Antibody Fv variants against a phage protein

A lysine projects from a helix near the N-terminus of the target, a phage protein, and meets both chains of the binder, an antibody Fv. Every structure and binding effect described here is computed, and none is measured.

Target sequence: MINIKPVIFKELQKVADNVTDTYPSDWENVPVVIFLEEQNKPGEWFDDQEKKSHIRYKVDIFDKDSTSDLAVKINEIFASLGLRRTDCQDVPDPSHLRHKLMRFEGIVDLNSQLVYQYRMEN

Starting binder: VH: QVQLVQSGAEVKKPGSSVKVSCKASGYTFTKHRIHWVRQAPGQGLEWIGVIIYLDDYTAYNQKFKGRATITADKSTSTAYMELSSLRSEDTAVYYCAREVKAKPASPFVLDVWGQGTLVTVSS VL: QIQLTQSPSSLSASVGDRVTITCSASSSISDVYWYQQKPGKAPKAWIYKTSNLLSGVPSRFSGSGSGTDYTLTISSLQPEDFATYYCQQEKYLLSTFGGGTKVEIK

The predicted pose of the binder on its target:
């Protein structure tokens, strides 16, 4: 099992001031980016060692204005980490906030030097 | 106010190990990352690695992977860097530095540095 | 890992001169950070995110660049600016420093 959450967190913080992995109690500080690891499971084994992990991340963007420019930047971050976009949609919200939901999935090679690996499979 | 105070100078023989300490004060230790950087005499800065306390996560410069170990003790607000299998080219001043968010757009900089620890490796 | 190459490694200049220091990356990066270091002292953060001055940094300093090529410029060099300047980048929690540029009095 690999923990790439600290890498994702740091990269998201470069494009947004308010990044968290828990839903905030205060919605005044927008844009807010909320990221969640929905799945991390063993993918492949070689020589009796786990070599790859399947991971899926959900990202929610809330803003008073358009979420589209920030979504593009977030997509670039996940793409450069080798995680492909599997969902991107506007979500109705009963508040005055605009809400965009995104999902990213991929396979991470556990033999990489540290915590993250470039895309291993297409 | 915000301070990083490092352990004193050390003289080591080749093949031995050194462990440098970095005691933090004046801020919430677990909310900021600590980096280690070294500087050989008359040379430039060389990044060694970083520790993120909330996840017990470390990342290293590939050059030092397998020889450097960065740890922390939250109860004493102290970070450590241990370098093993020392060689003469490891002679340097070793710095710890705090990473902080600066505005705008949450950029990260190394704003507070320890005073440095001279490690001399001589045969 | 990404390598940063600073140029020149040293330069001599007079007070009032315009000074430009370059930082080139081995592959594309998002931003660089600049540090000033005086002899016997730890480095000081100077410029963050390519072009933003830290609080207290004089407006004669500026930074620019994108992709692989970045610069730090001092428009009119002052006596307190004689120091060594380092560029830094960070990507995926991995950081590197440039080799430094020493700015000396002529």

Numbering runs sequentially along each chain, without an antibody scheme. Binder residues are marked VH or VL, and unmarked residues belong to the target.

The lysine is Lys10. At the start it forms salt bridges with VH Glu99 and VL Glu90, while VH Arg33, VH Phe108 and VL Leu93 lie against it. Each variant is made from the running best and compared with it.

Variant 1, VH Y57R, is expected to lower affinity for the target. VH Tyr57 in CDR-H2 rests against Pro6, whereas the arginine variant has no reliably predicted pose. An aromatic face suits a proline ring, and a flexible, charged side chain is probably a poor substitute. The starting design remains the running best.

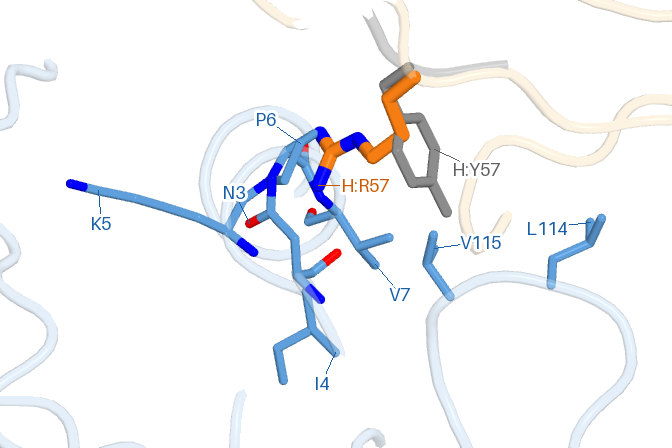
VH Y57R is laid onto the earlier pose near target Asn3, Lys5, Pro6 and Val7, with the old side chain gray, the new one orange and target residues blue. Only one of the repeated predictions is pictured each time, with dashes for its possible hydrogen bonds; the text counts only contacts that most of the models share.

In variant 2, if the binder undergoes VL Y92M, its complex is predicted to form more readily. VL Tyr92 in CDR-L3 touches Val7, Glu11 and Leu81, and hydrogen-bonds to Glu11 and the Ser80 backbone. Methionine keeps only Val7. Elsewhere, VH Leu54 reaches Phe9 and VL Leu94 leaves Leu114. The thinner contacts at the swapped position do not explain the gain. The swap is carried forward.

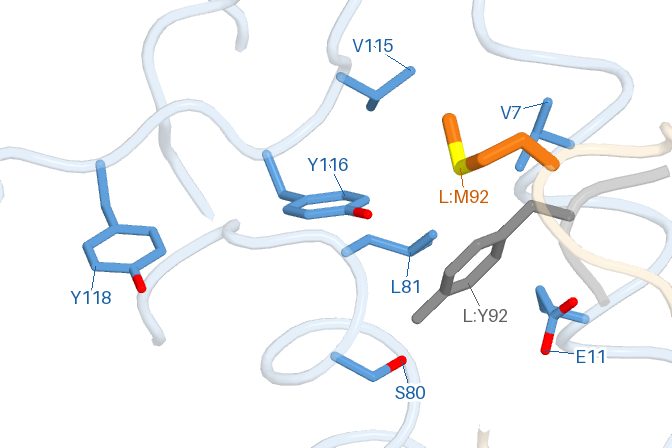
VL Y92M is shown with target Val7, Glu11, Ser80, Leu81 and Tyr116.

Variant 3, VH I52S + P104S, is thought to leave the binder better able to bind the target in the model. VH Ile52 in CDR-H2 only grazes Pro6, and its replacement has no lasting contact. VH Pro104 in CDR-H3 brushes Asp17, while serine there hydrogen-bonds to it. VH Tyr53 also gains contact with Phe9 and a hydrogen bond to Gln13. A smaller neighbor may let that tyrosine settle, and a hydroxyl suits an aspartate, but neither swap can be credited alone. Both are kept.

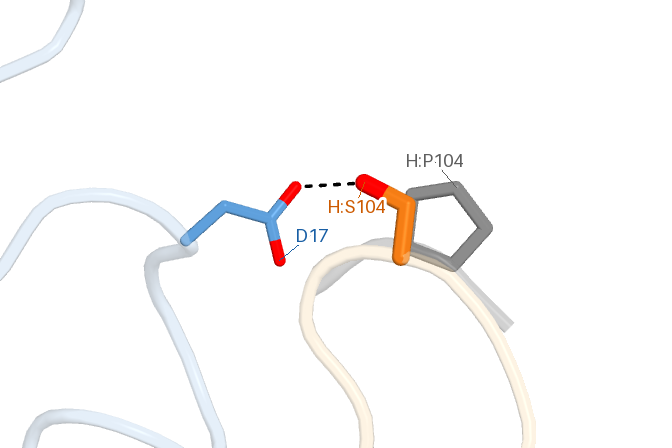
VH P104S is shown with target Asp17.

Variant 4, VL M92L, is predicted to engage the target about as strongly as the running best does. In the current design, VL Met92 lies against Val7, Leu81 and Tyr116, and its backbone hydrogen-bonds to Tyr116. Leucine touches only Val7, which suggests that methionine's other contacts add little. Methionine stays.

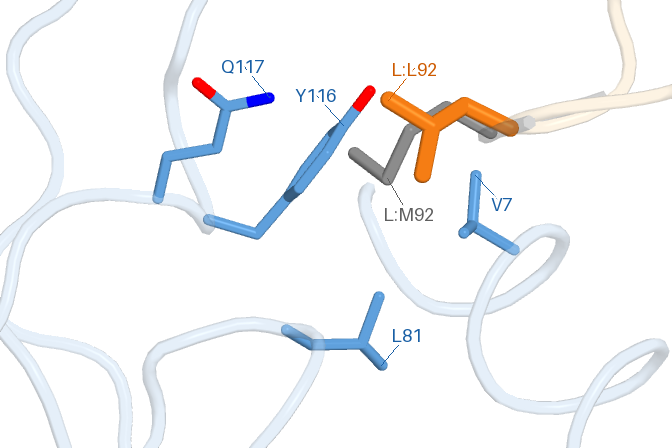
VL M92L is shown with target Val7, Leu81, Tyr116 and Gln117.

With VH A105E, variant 5, computed binding comes out about equal to the running best. VH Ala105 in CDR-H3 touches Val15 and hydrogen-bonds to Asp17 through its backbone, while glutamate finds no steady partner. The pose shifts, and VH Lys101 loses its contacts with Gln13 and Ala16. In exchange, VH Ala102 meets Gln13 and the VL Met92 backbone bonds to Glu11. These changes may offset one another. The swap is not kept.

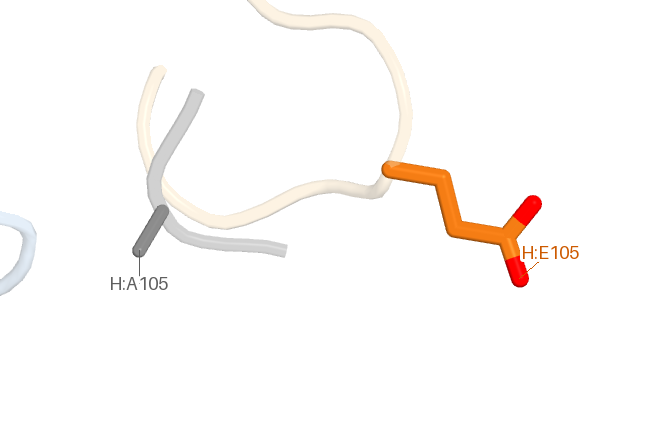
VH A105E is shown with the old binder laid onto the new pose and no target residue close enough to draw.

Variant 6, VL M92Y, is expected to raise affinity for the target. Tyrosine gives up methionine's contacts with Tyr116 but retains Val7 and Leu81, touches Glu11, and hydrogen-bonds to Ser80, including its backbone. A ring tipped with a hydroxyl plausibly suits this nonpolar patch with a polar rim. Yet this reverses variant 2, which is also a predicted gain. The two VH serines are the only difference in background, so the preference may depend on how they seat the Fv. Tyrosine is carried forward.

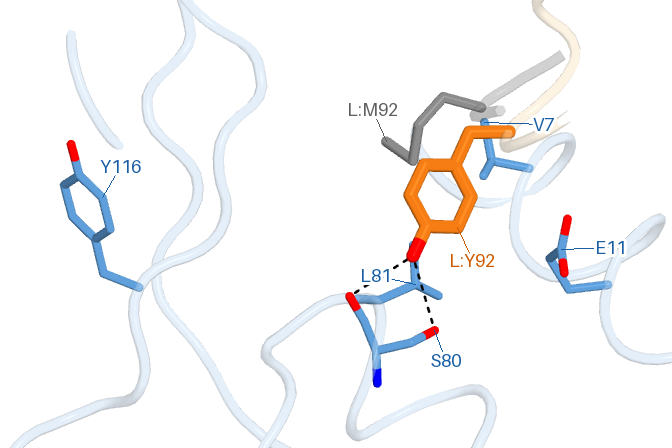
VL M92Y is shown with target Val7, Glu11, Ser80, Leu81 and Tyr116.

In variant 7, if the binder undergoes VH R33S, its complex is predicted to form far less readily. VH Arg33 in CDR-H1 lies along Lys10 and hydrogen-bonds to Gln13, and serine holds neither. VH Ser106 and VH Phe108 also lose Lys14, although VH Tyr57 picks up Asn3. Arginine's reach and hydrogen bonding appear to outweigh any cost of a positive charge near Lys10. Arginine stays.

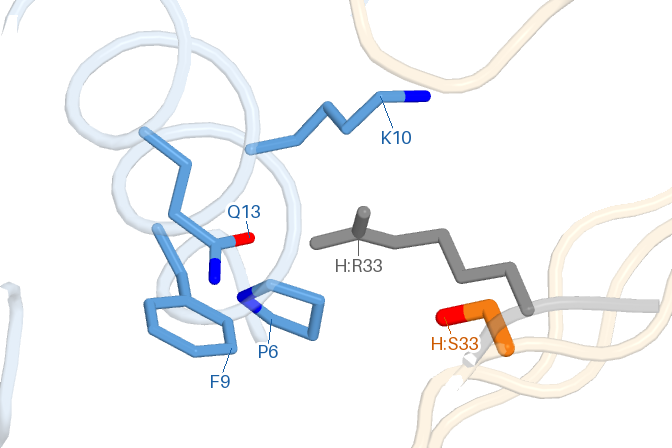
VH R33S is shown with target Pro6, Phe9, Lys10 and Gln13.

Variant 8, VH E99S, is predicted to leave the binder much less able to bind the target. VH Glu99 in CDR-H3 forms a salt bridge with Lys10, and with serine no dependable pose emerges. A short, neutral side chain probably leaves the enclosed lysine without enough countercharge. The running best is unchanged.

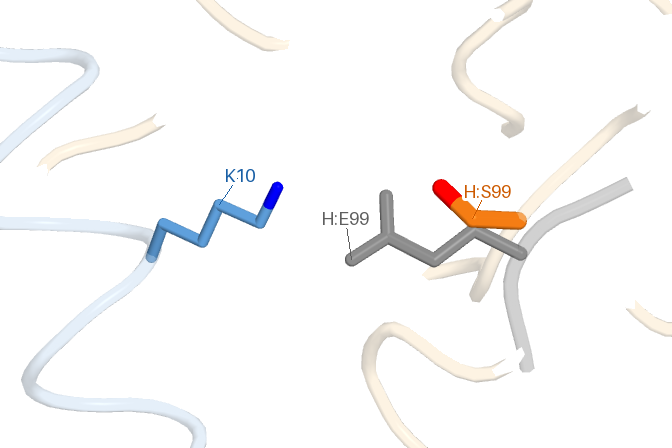
VH E99S is shown with target Lys10.

Variant 9, VH K101R, is modelled as engaging the target less strongly than the running best does. VH Lys101 in CDR-H3 hydrogen-bonds to the backbones of Gln13 and Ala16 and forms a salt bridge with Asp17. Arginine makes no persistent contact, and the pose moves. The VH Ser104 backbone gains a bond to Asp17, while VH Ser106 loses its backbone bond with Lys14. Since the charge is unchanged, lysine's compact tip may simply fit the helix end better than a broad guanidinium group. Lysine stays.

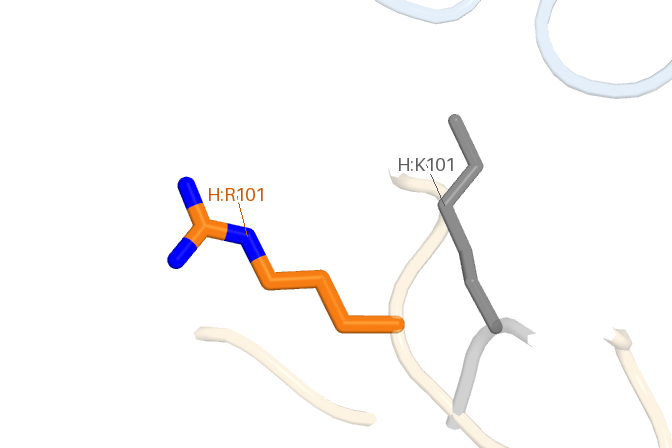
VH K101R is shown with the old binder laid onto the new pose and no target residue within drawing range.

With VL E90I, variant 10, predicted binding comes out far weaker than for the running best. VL Glu90 in CDR-L3 rests against Lys10 and forms salt bridges with both Lys10 and Lys14, despite the like charge of nearby Glu11. The isoleucine variant cannot be placed with confidence, presumably because a hydrocarbon offers neither lysine a charged partner. The swap is dropped.

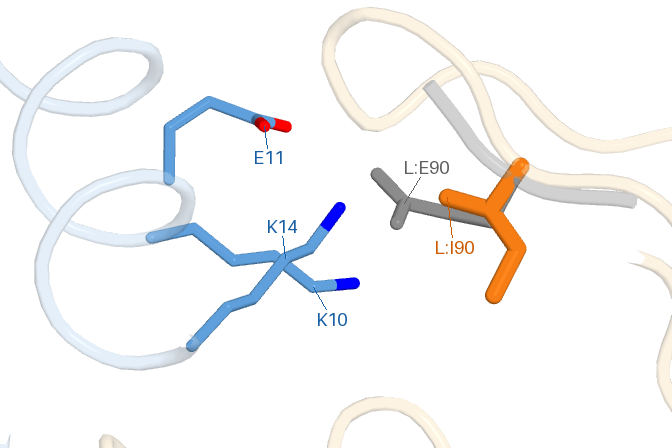
VL E90I is laid onto the earlier pose beside target Lys10, Glu11 and Lys14.

Variant 11, VH Y57I, is expected to lower affinity sharply. Where tyrosine covers Pro6, isoleucine meets Tyr116 in a shifted pose. VH Asp55 now touches Pro6, VH Thr58 bonds backbone to backbone with Gln117, and VH Ala59 contacts Tyr116. Meanwhile VH Tyr53 loses Phe9 and Gln13, and VH Leu54 loses Lys5. The aromatic ring seems to keep CDR-H2 aligned on the helix, and the new contacts apparently do not compensate. Tyrosine stays.

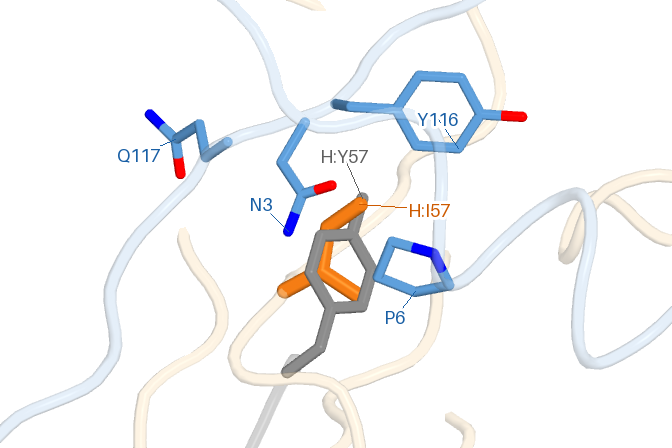
VH Y57I is shown with target Asn3, Pro6, Tyr116 and Gln117.

In variant 12, if the binder undergoes VH Y57D + VL E90D, its complex is predicted to form much less readily. VH Asp57 still touches Pro6 and adds a hydrogen bond to Asn3. VL Asp90 keeps the salt bridges but no longer rests against Lys10. VH Leu54 moves from Lys5 and Pro6 to Asp21 and Phe35, and VH Asp55 trades its Asn3 hydrogen bond for a salt bridge with Lys5. Looser packing on the helix may be responsible, though this variant cannot separate the swaps. Neither is kept.

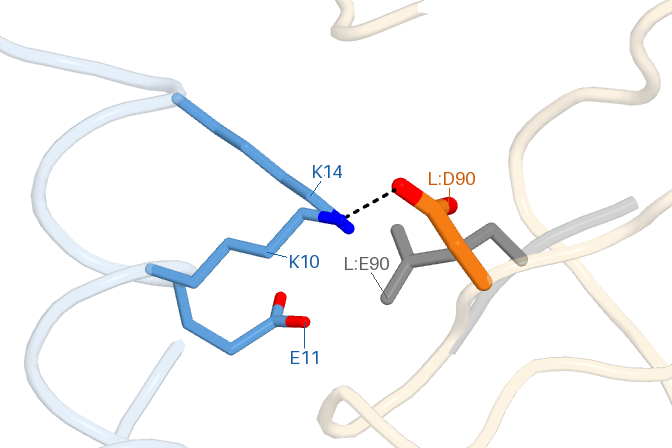
VL E90D is shown with target Lys10, Glu11 and Lys14.

Variant 13, VL E90Y, is expected to leave the binder far less able to bind the target. Glutamate pairs with Lys10 and Lys14, whereas tyrosine yields no trustworthy pose. Its hydroxyl probably cannot stand in for a negative charge, and its ring may crowd the site. Glutamate stays.

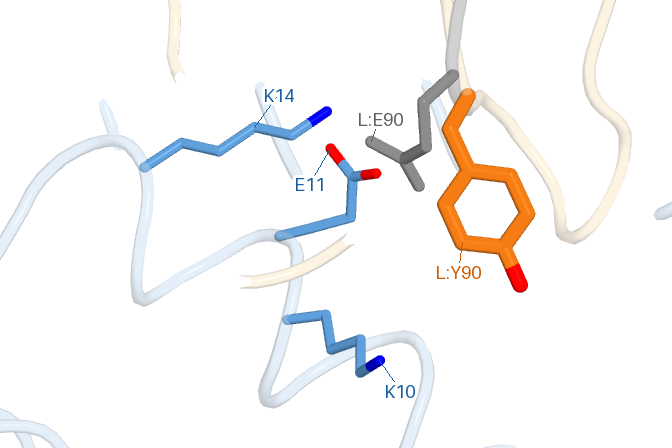
VL E90Y is shown with target Lys10, Glu11 and Lys14.

Variant 14, VH S104K, is computed to engage the target about as strongly as the running best does. Serine's hydrogen bond to Asp17 gives way to simple contact between the lysine and Asp17, and VH Ser106 loses its backbone bond with Lys14. Neither bond appears essential, which cautions against crediting variant 3 to the Asp17 hydrogen bond. Serine stays.

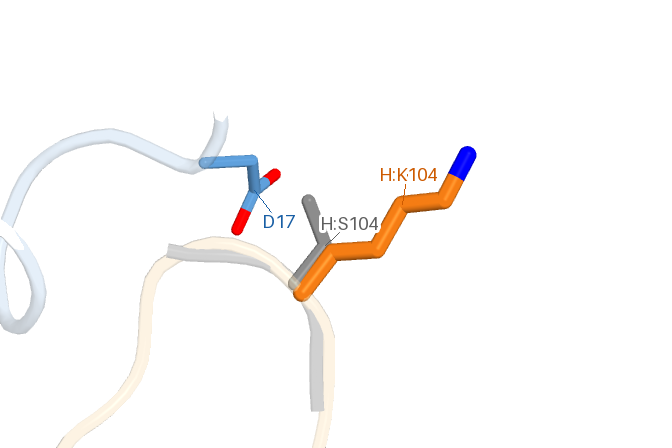
VH S104K is shown with target Asp17.

With VL E90D alone, variant 15, predicted binding comes out weaker than for the running best. Aspartate still pairs with Lys10 and Lys14 and avoids the close approach to Glu11. However, it loses the packing against Lys10, and the bond between VH Ser106 and Lys14 also goes. Keeping the charge seems to limit the damage relative to isoleucine or tyrosine, while glutamate's extra methylene likely improves the fit. The loss is milder than in variant 12, suggesting that VH Y57D adds to the cost there. The swap is not kept.

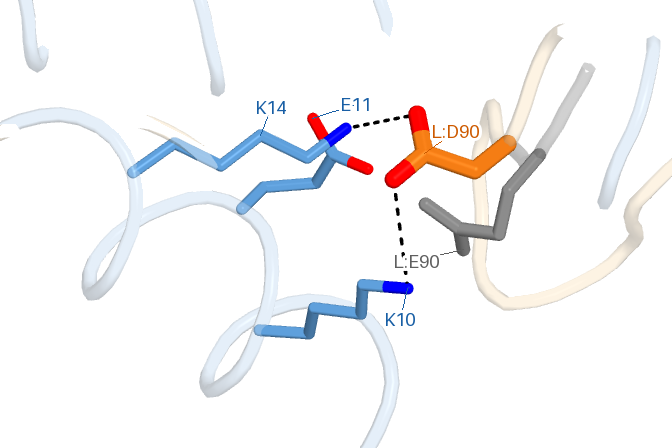
The single swap VL E90D is shown with target Lys10, Glu11 and Lys14.

The best design overall is variant 6, which is predicted to bind far better than the start. It differs from the start only by VH I52S + P104S, since VL position 92 returns to tyrosine.

Final binder: VH: QVQLVQSGAEVKKPGSSVKVSCKASGYTFTKHRIHWVRQAPGQGLEWIGVISYLDDYTAYNQKFKGRATITADKSTSTAYMELSSLRSEDTAVYYCAREVKAKSASPFVLDVWGQGTLVTVSS VL: QIQLTQSPSSLSASVGDRVTITCSASSSISDVYWYQQKPGKAPKAWIYKTSNLLSGVPSRFSGSGSGTDYTLTISSLQPEDFATYYCQQEKYLLSTFGGGTKVEIK

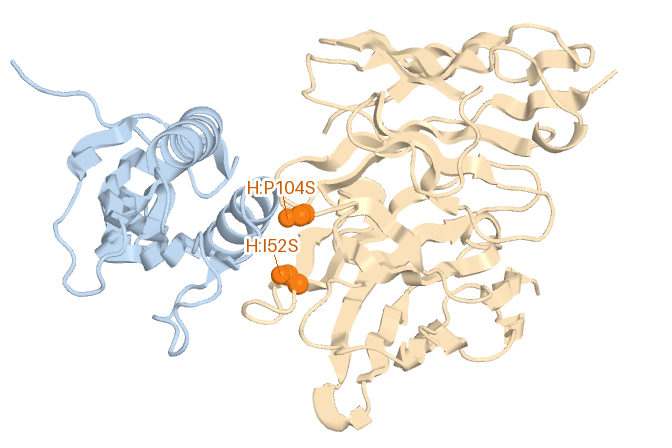
The whole final complex is shown with the target pale blue, the binder pale orange and the side chains that differ from the start as orange spheres.

The predictions favor a binder that surrounds Lys10 with negative charge and close packing. That means glutamate at VH 99 and at VL 90, where it also serves Lys14, along with arginine at VH 33 to reach Lys10 and Gln13. They also favor tyrosine at VH 57 over Pro6, and lysine at VH 101 where the helix runs into the Asp17 loop. VH Tyr53, VH Leu54, VH Phe108 and VL Leu93 supply further modelled packing along the helix, although no variant tests them.

Serines at VH 52 and VH 104 are favored as a pair, and with them in place tyrosine is preferred at VL 92. Lysine at VH 104 and glutamate at VH 105 are tolerated without benefit. The predictions argue against neutralizing either of the glutamates at Lys10, shortening VL Glu90 or VH Arg33, removing the ring at VH 57, and assuming that a side chain of the same charge will fit equally well.